Q: Which surface does this nanobody cover on its target, a catechol 2,3-dioxygenase-like lactoylglutathione lyase family enzyme from Micromonospora pisi?
The target sequence is: MTTRLHHLAITATDLAKSAPGYDAILGVLGYRRHITTDAICTWNGREPEILLYPAEGDDRTPHQHGRPGWQHSAFTVADRATVHAAHEAAVDSGWTVVHPPKEYNYTPGYFAVFVEDLDGVRLEIAHIPATGK
The starting nanobody is: QVQLAESGGGLVQAGGSLRLSCAASGRDFIIIIMGWFRQAPGKERDFVAGIGSKSGTTYYADSVKGRFTITRDNYKNTLYLQMDSLKPEDTAVYYCKGLFKSASTGTAFDVWGQGTLVTVSS

The predicted pose of the binder on its target:
Amino acid sequence: MTTRLHHLAITATDLAKSAPGYDAILGVLGYRRHITTDAICTWNGREPEILLYPAEGDDRTPHQHGRPGWQHSAFTVADRATVHAAHEAAVDSGWTVVHPPKEYNYTPGYFAVFVEDLDGVRLEIAHIPATGK
Amino acid sequence: QVQLAESGGGLVQAGGSLRLSCAASGRDFIIIIMGWFRQAPGKERDFVAGIGSKSGTTYYADSVKGRFTITRDNYKNTLYLQMDSLKPEDTAVYYCKGLFKSASTGTAFDVWGQGTLVTVSS
Repeated sequence: MTTRLHHLAITATDLAKSAPGYDAILGVLGYRRHITTDAICTWNGREPEILLYPAEGDDRTPHQHGRPGWQHSAFTVADRATVHAAHEAAVDSGWTVVHPPKEYNYTPGYFAVFVEDLDGVRLEIAHIPATGK
Repeated sequence: QVQLAESGGGLVQAGGSLRLSCAASGRDFIIIIMGWFRQAPGKERDFVAGIGSKSGTTYYADSVKGRFTITRDNYKNTLYLQMDSLKPEDTAVYYCKGLFKSASTGTAFDVWGQGTLVTVSS
């Protein structure tokens, strides 16, 4: 057994408001909604599983990209068409498009979109062709 | 609850043109993105072109840029692919695909059409 990330948990200011966007984008990535309560929404079908929790306590300050902490998460997808579909799902959901779909020079054919949820949590959806390694 | 029906395939000479249509029918759906894929004999299914519903942005595979044009009629929920300057290597079964969401629940889902054969002879 090799160590792997089992789940990723994200906090939302308003769970009910944020969950539909995750349905659309994670659905493009092959996830499906699993648990739905007032205290949590989860998506499974892929690894890692995704968990969305409501904010606790009095502080409702949104995520500020560039502060110390989680900078973004990246999901790999099988083709560029899926990157485009994720981009359009983000637009449909009212998410912020940080970088529209384009190639990056990290490795040959690296193609990605960067989006932020309603609270500024940043996701990258990338098609990363195998390099033979 | 959504069905996609392709039409317009057929036999055409190299250098010729064809127009494919894909009609989306059903209830309780909002289109997120629609597009065309193709599968040549012995090959995997490849992306050809796509169009975002809200954005109107068009996407093309490099192999078809400048020759193919994707459009959509929002009133008829019909997707079109105008294929010009056709080459024998464009021979394939062309599939329509859509990403949708339920208007009532917000649940996302995708649908494939049955495919339409395009044969380009030299």

A: It covers a largely helical patch, around target Ala24 and Val28 and from Ala81 to Asp92, where small nonpolar side chains mix with histidines and acids. Numbering is sequential along each chain, without an antibody scheme. All structures and outcomes here come from a prediction model, and real binding may differ.

Q: Does the binder's CDR3 mutation Lys101→His make it bind more tightly?

A: No, predicted binding is weaker. Lys101 forms a salt bridge with target Asp92, and the mutant has no reliable pose. Histidine, shorter and mostly uncharged, probably cannot replace that link.

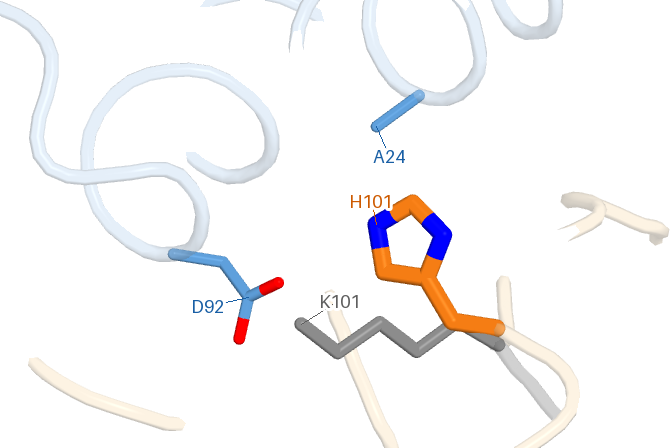
Lys101→His is overlaid on the earlier pose, with the old side chain gray, the new one orange, and target Ala24 and Asp92 blue. These views use one predicted model apiece and draw its polar contacts as dashes; some don't hold up in repeat predictions, and the text doesn't count them.

Q: How does Lys54→Arg, in CDR2, change affinity?

A: It probably lowers it. Lys54 only grazes target Val91 and Asp92, yet with arginine the binder cannot be placed confidently. The charge is the same, and the contacts leave the loss unexplained.

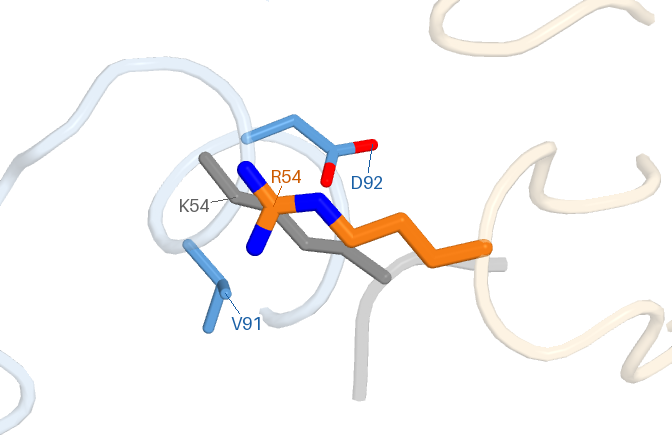
Lys54→Arg is shown near target Val91 and Asp92.

Q: Do Ser53→Gly, Lys54→Arg and Ala108→Val together make a better or worse binder?

A: A better one, as predicted, and it becomes the best design so far. In CDR2, Gly53 skims target Glu88 as serine did, while Arg54 now rests against Val91. In CDR3, Val108 keeps alanine's contact with target Ala24, though binder Leu99 leaves Val28. Arg54 fares worse alone, so its companions seem to matter, but neither is isolated.

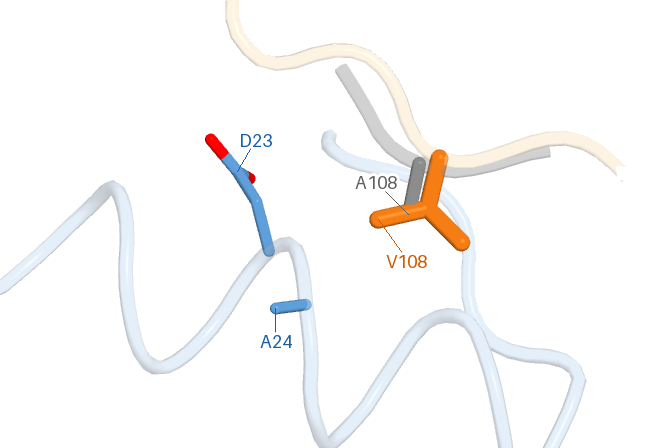
Ala108→Val is shown beside target Asp23 and Ala24.

Q: Is adding Thr57→Met and Lys101→Arg affinity-enhancing, affinity-reducing or neutral?

A: Affinity-enhancing, by prediction, and both carry forward. Thr57 in CDR2 hardly reaches target Glu88, whereas the longer Met57 lies against His87. Arg101 preserves the salt bridge to Asp92. Either mutation could account for the gain.

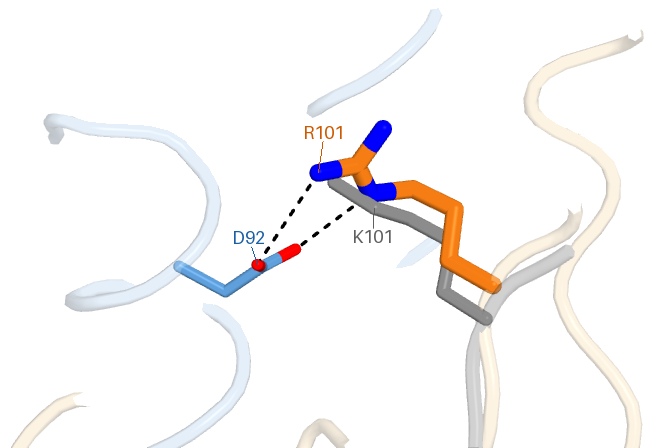
Lys101→Arg is shown with target Asp92.

Q: What is your verdict on Val108→Gly: help, hindrance or neither?

A: A large predicted hindrance. Val108 sits against target Ala24, and without its side chain no dependable pose emerges. Glycine likely removes nonpolar contact and loosens the loop.

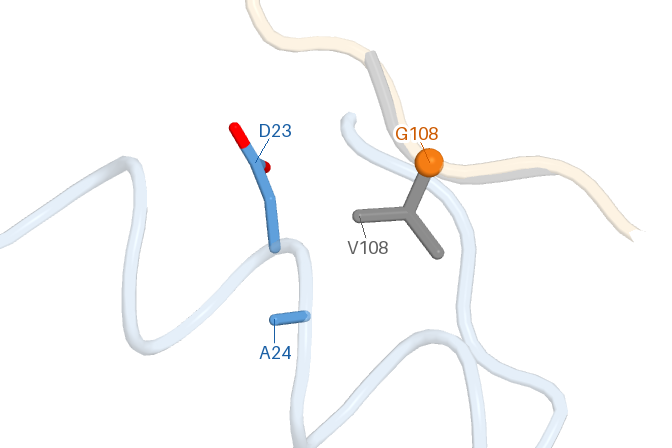
Val108→Gly is overlaid on the earlier pose near target Asp23 and Ala24.

Q: Does Gly52→Arg, in CDR2, bind more tightly than the best design so far?

A: No, it is expected to bind far more weakly. Gly52 lies just within reach of target Glu88, and the mutant's placement is uncertain. Despite the attractive charge, there may be no room for a long side chain.

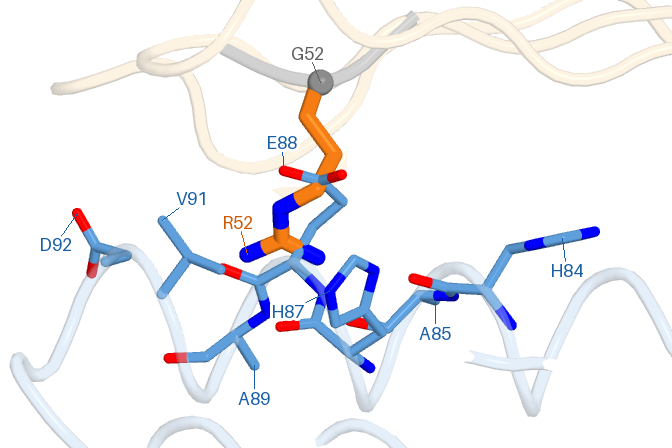
Gly52→Arg is overlaid on the earlier pose by target His84, Glu88 and neighboring helix residues.

Q: What does Ser55→Thr, also in CDR2, do to affinity?

A: It probably raises it, and this mutant becomes the best design so far. Thr55 retains serine's hydrogen bond to target Glu88, adds one involving backbone, and nestles against Glu88 and Val91, plausibly helped by its extra methyl group. Binder Arg54 also gains a backbone hydrogen bond with Glu88. In CDR1, Ile32 trades target Glu88 and Ala89 for Val28 and Ala85, while Ile33 leaves Glu88.

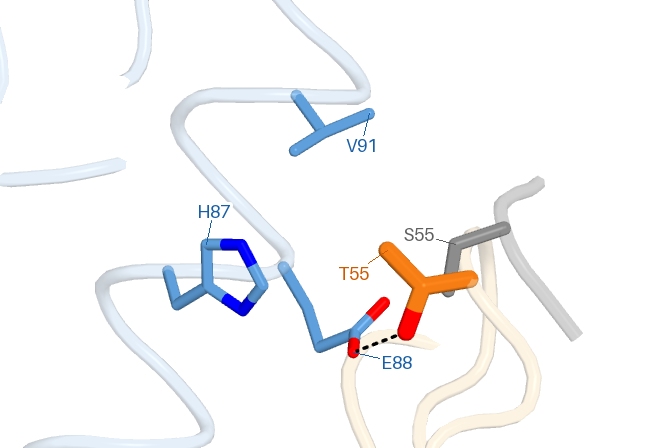
Ser55→Thr is shown with target His87, Glu88 and Val91.

Q: Would Gly52→Lys give a better or worse binder?

A: A much worse one, the model predicts. Glycine's faint contact with target Glu88 gives way to an unresolved pose. Lysine is slimmer than arginine but presumably still too large.

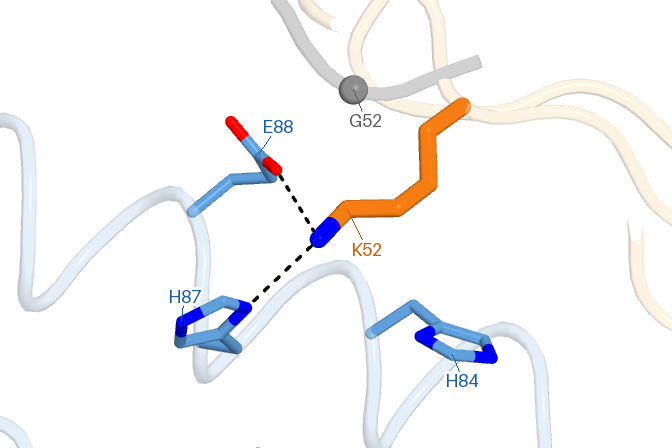
Gly52→Lys is shown near target His84, His87 and Glu88.

Q: How would you classify Ile30→Thr, Gly53→Arg and Met57→Tyr together?

A: As strongly affinity-reducing in the prediction. In CDR1, Thr30 loses isoleucine's slight contact with target Asp92. Arg53 only brushes Glu88, like glycine. Met57 by now lightly touches target His84, His87, Glu88 and Pro101, and tyrosine keeps just His87. Binder Ile32 moves from Val28 and Ala85 to Glu88 and Asp92, and Ile33 from His84 to Glu88. Trading nonpolar partners for acids may hurt, but no single mutation can be blamed.

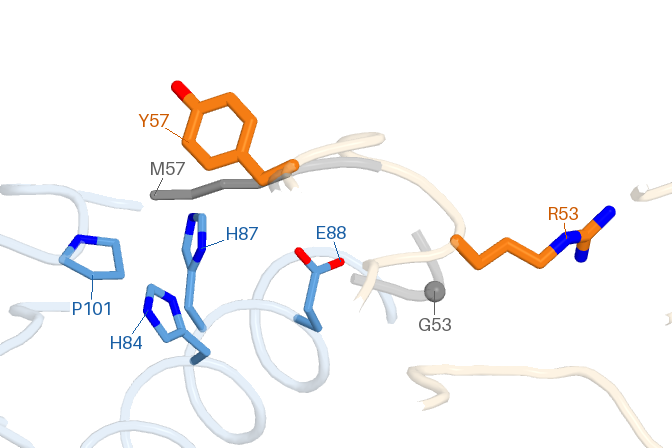
Met57→Tyr and Gly53→Arg are shown with target His84, His87, Glu88 and Pro101.

Q: Does Gly53→Asn help or hinder?

A: It is predicted to hinder. Asn53 makes a backbone hydrogen bond with target Glu88, which glycine only grazes, but binder Ile32 loses Val28. The new bond may not repay that lost packing.

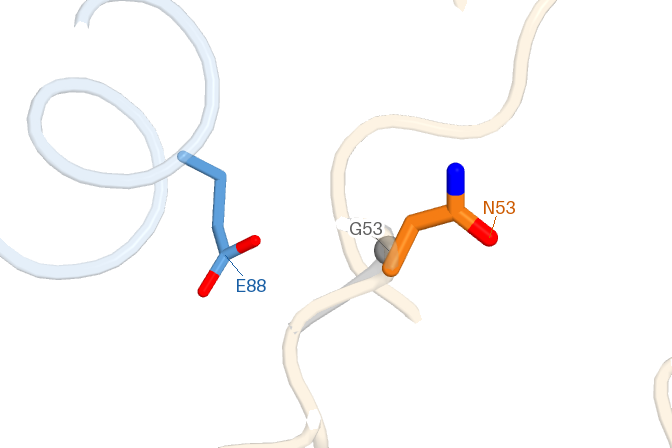
Gly53→Asn is shown beside target Glu88.

Q: Is binding tighter with Gly52→Asp and Val108→Thr?

A: No, modelled binding is much weaker. Gly52 borders target Glu88 and Val108 now leans on Gly27, but the mutant has no trustworthy pose. Aspartate could crowd and repel Glu88, while threonine makes a nonpolar contact more polar. Their effects cannot be separated.

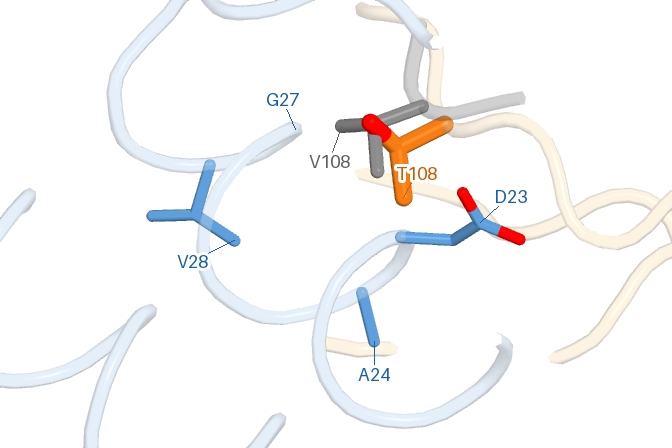
Val108→Thr is overlaid on the earlier pose by target Asp23, Ala24, Gly27 and Val28.

Q: How does Thr55→His affect affinity?

A: It probably lowers it. Threonine's bonds to target Glu88 and packing against Val91 give way to a hydrogen bond with Asp92, and the binder shifts. Its Ile32 and Ile33 lose Val28, Ala85 and His84, while Ile33 meets Ala81 and framework Phe37 and Phe47 meet Asp79 and Arg80. The ring seems too bulky for threonine's niche.

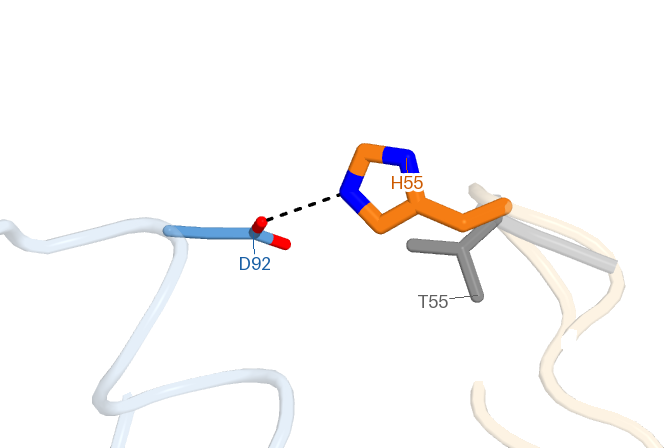
Thr55→His is shown near target Asp92, with the old binder overlaid on the new pose.

Q: Is the binder better or worse with Ile33→Val?

A: It is predicted to be better, making this the best design so far. Ile33 contacts target His84 and Ala85, whereas Val33 contacts Ala85 and Glu88. The shorter side chain may let the binder settle closer to the helix.

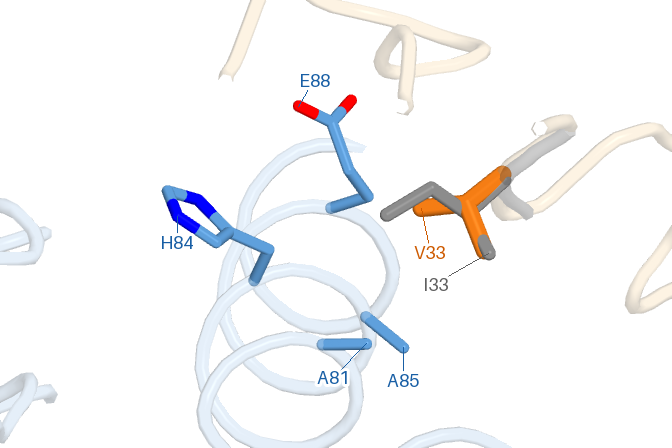
Ile33→Val is shown with target Ala81, His84, Ala85 and Glu88.

Q: How would you class Ile32→Phe, Gly53→Pro and Arg101→His together?

A: As sharply affinity-reducing, by prediction. Beforehand, Ile32 fits against target Val28 and Ala85, Gly53 has a backbone hydrogen bond with Glu88, and Arg101 touches Ala24 and pairs with Asp92. Afterward, no pose is convincing. Phenylalanine adds bulk, proline lacks a backbone NH, and histidine is mostly uncharged, so any could contribute.

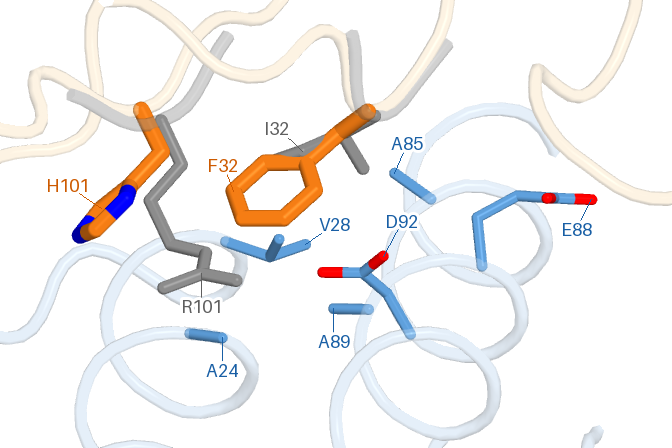
Ile32→Phe and Arg101→His are overlaid on the earlier pose by target Ala24, Val28, Ala85 and Asp92.

Q: And your verdict on Ile32→Leu with Gly52→Arg?

A: A major predicted hindrance. Ile32 normally meets target Val28 and Ala85, and Gly52 skims Glu88, but this mutant cannot be positioned reliably. Arg52 is very unfavorable alone, so this says little about leucine.

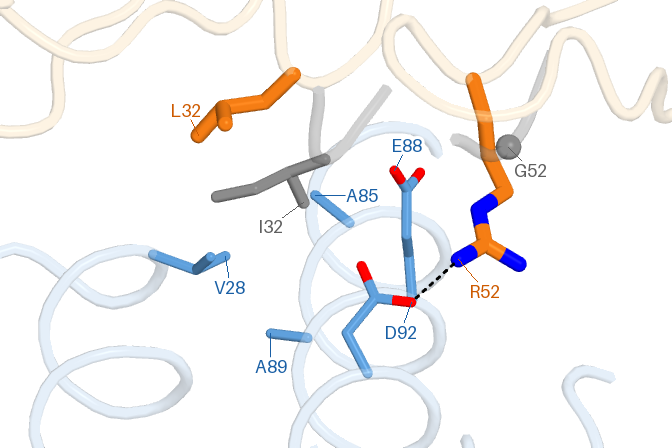
Ile32→Leu and Gly52→Arg are shown near target Val28, Ala85, Glu88, Ala89 and Asp92.

Q: Which design is best overall?

A: The one carrying Ile33→Val, Ser53→Gly, Lys54→Arg, Ser55→Thr, Thr57→Met, Lys101→Arg and Ala108→Val. Its interface is modelled confidently, and it is predicted to bind far better than the start.
Its sequence is: QVQLAESGGGLVQAGGSLRLSCAASGRDFIIIVMGWFRQAPGKERDFVAGIGGRTGMTYYADSVKGRFTITRDNYKNTLYLQMDSLKPEDTAVYYCKGLFRSASTGTVFDVWGQGTLVTVSS

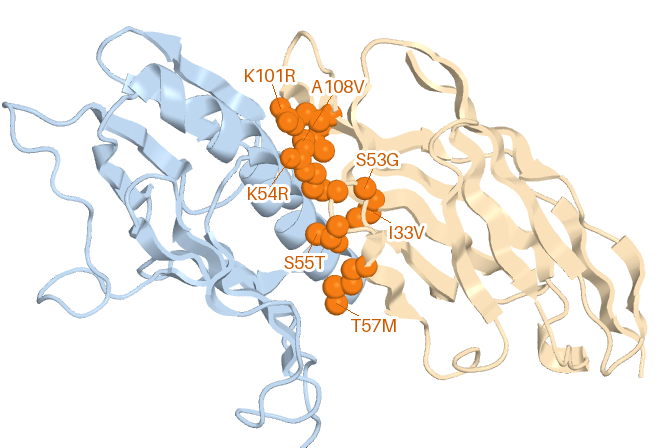
The final complex shows the target in pale blue, the binder in pale orange, and the changed side chains as orange spheres.

Q: What does this target want from a binder?

A: The predictions favor a compact CDR2 that hydrogen-bonds to target Glu88 through binder Gly53, Arg54 and Thr55, with the latter two also covering Val91. Target Asp92 suits long, positive partners, here Arg54 and Arg101.

Nonpolar packing supplies most of the rest. Binder Ile32 and Val33 cover target Ala85, Ile32 and Leu99 meet Val28, and Met57 and Tyr59 lie against His84. Val108 covers Ala24 and Gly27 and makes a backbone hydrogen bond with target Arg32.

The predictions favor keeping glycine at binder position 52, where only charged replacements are tried, and avoiding asparagine at 53, histidine at 55 or 101, and glycine at 108.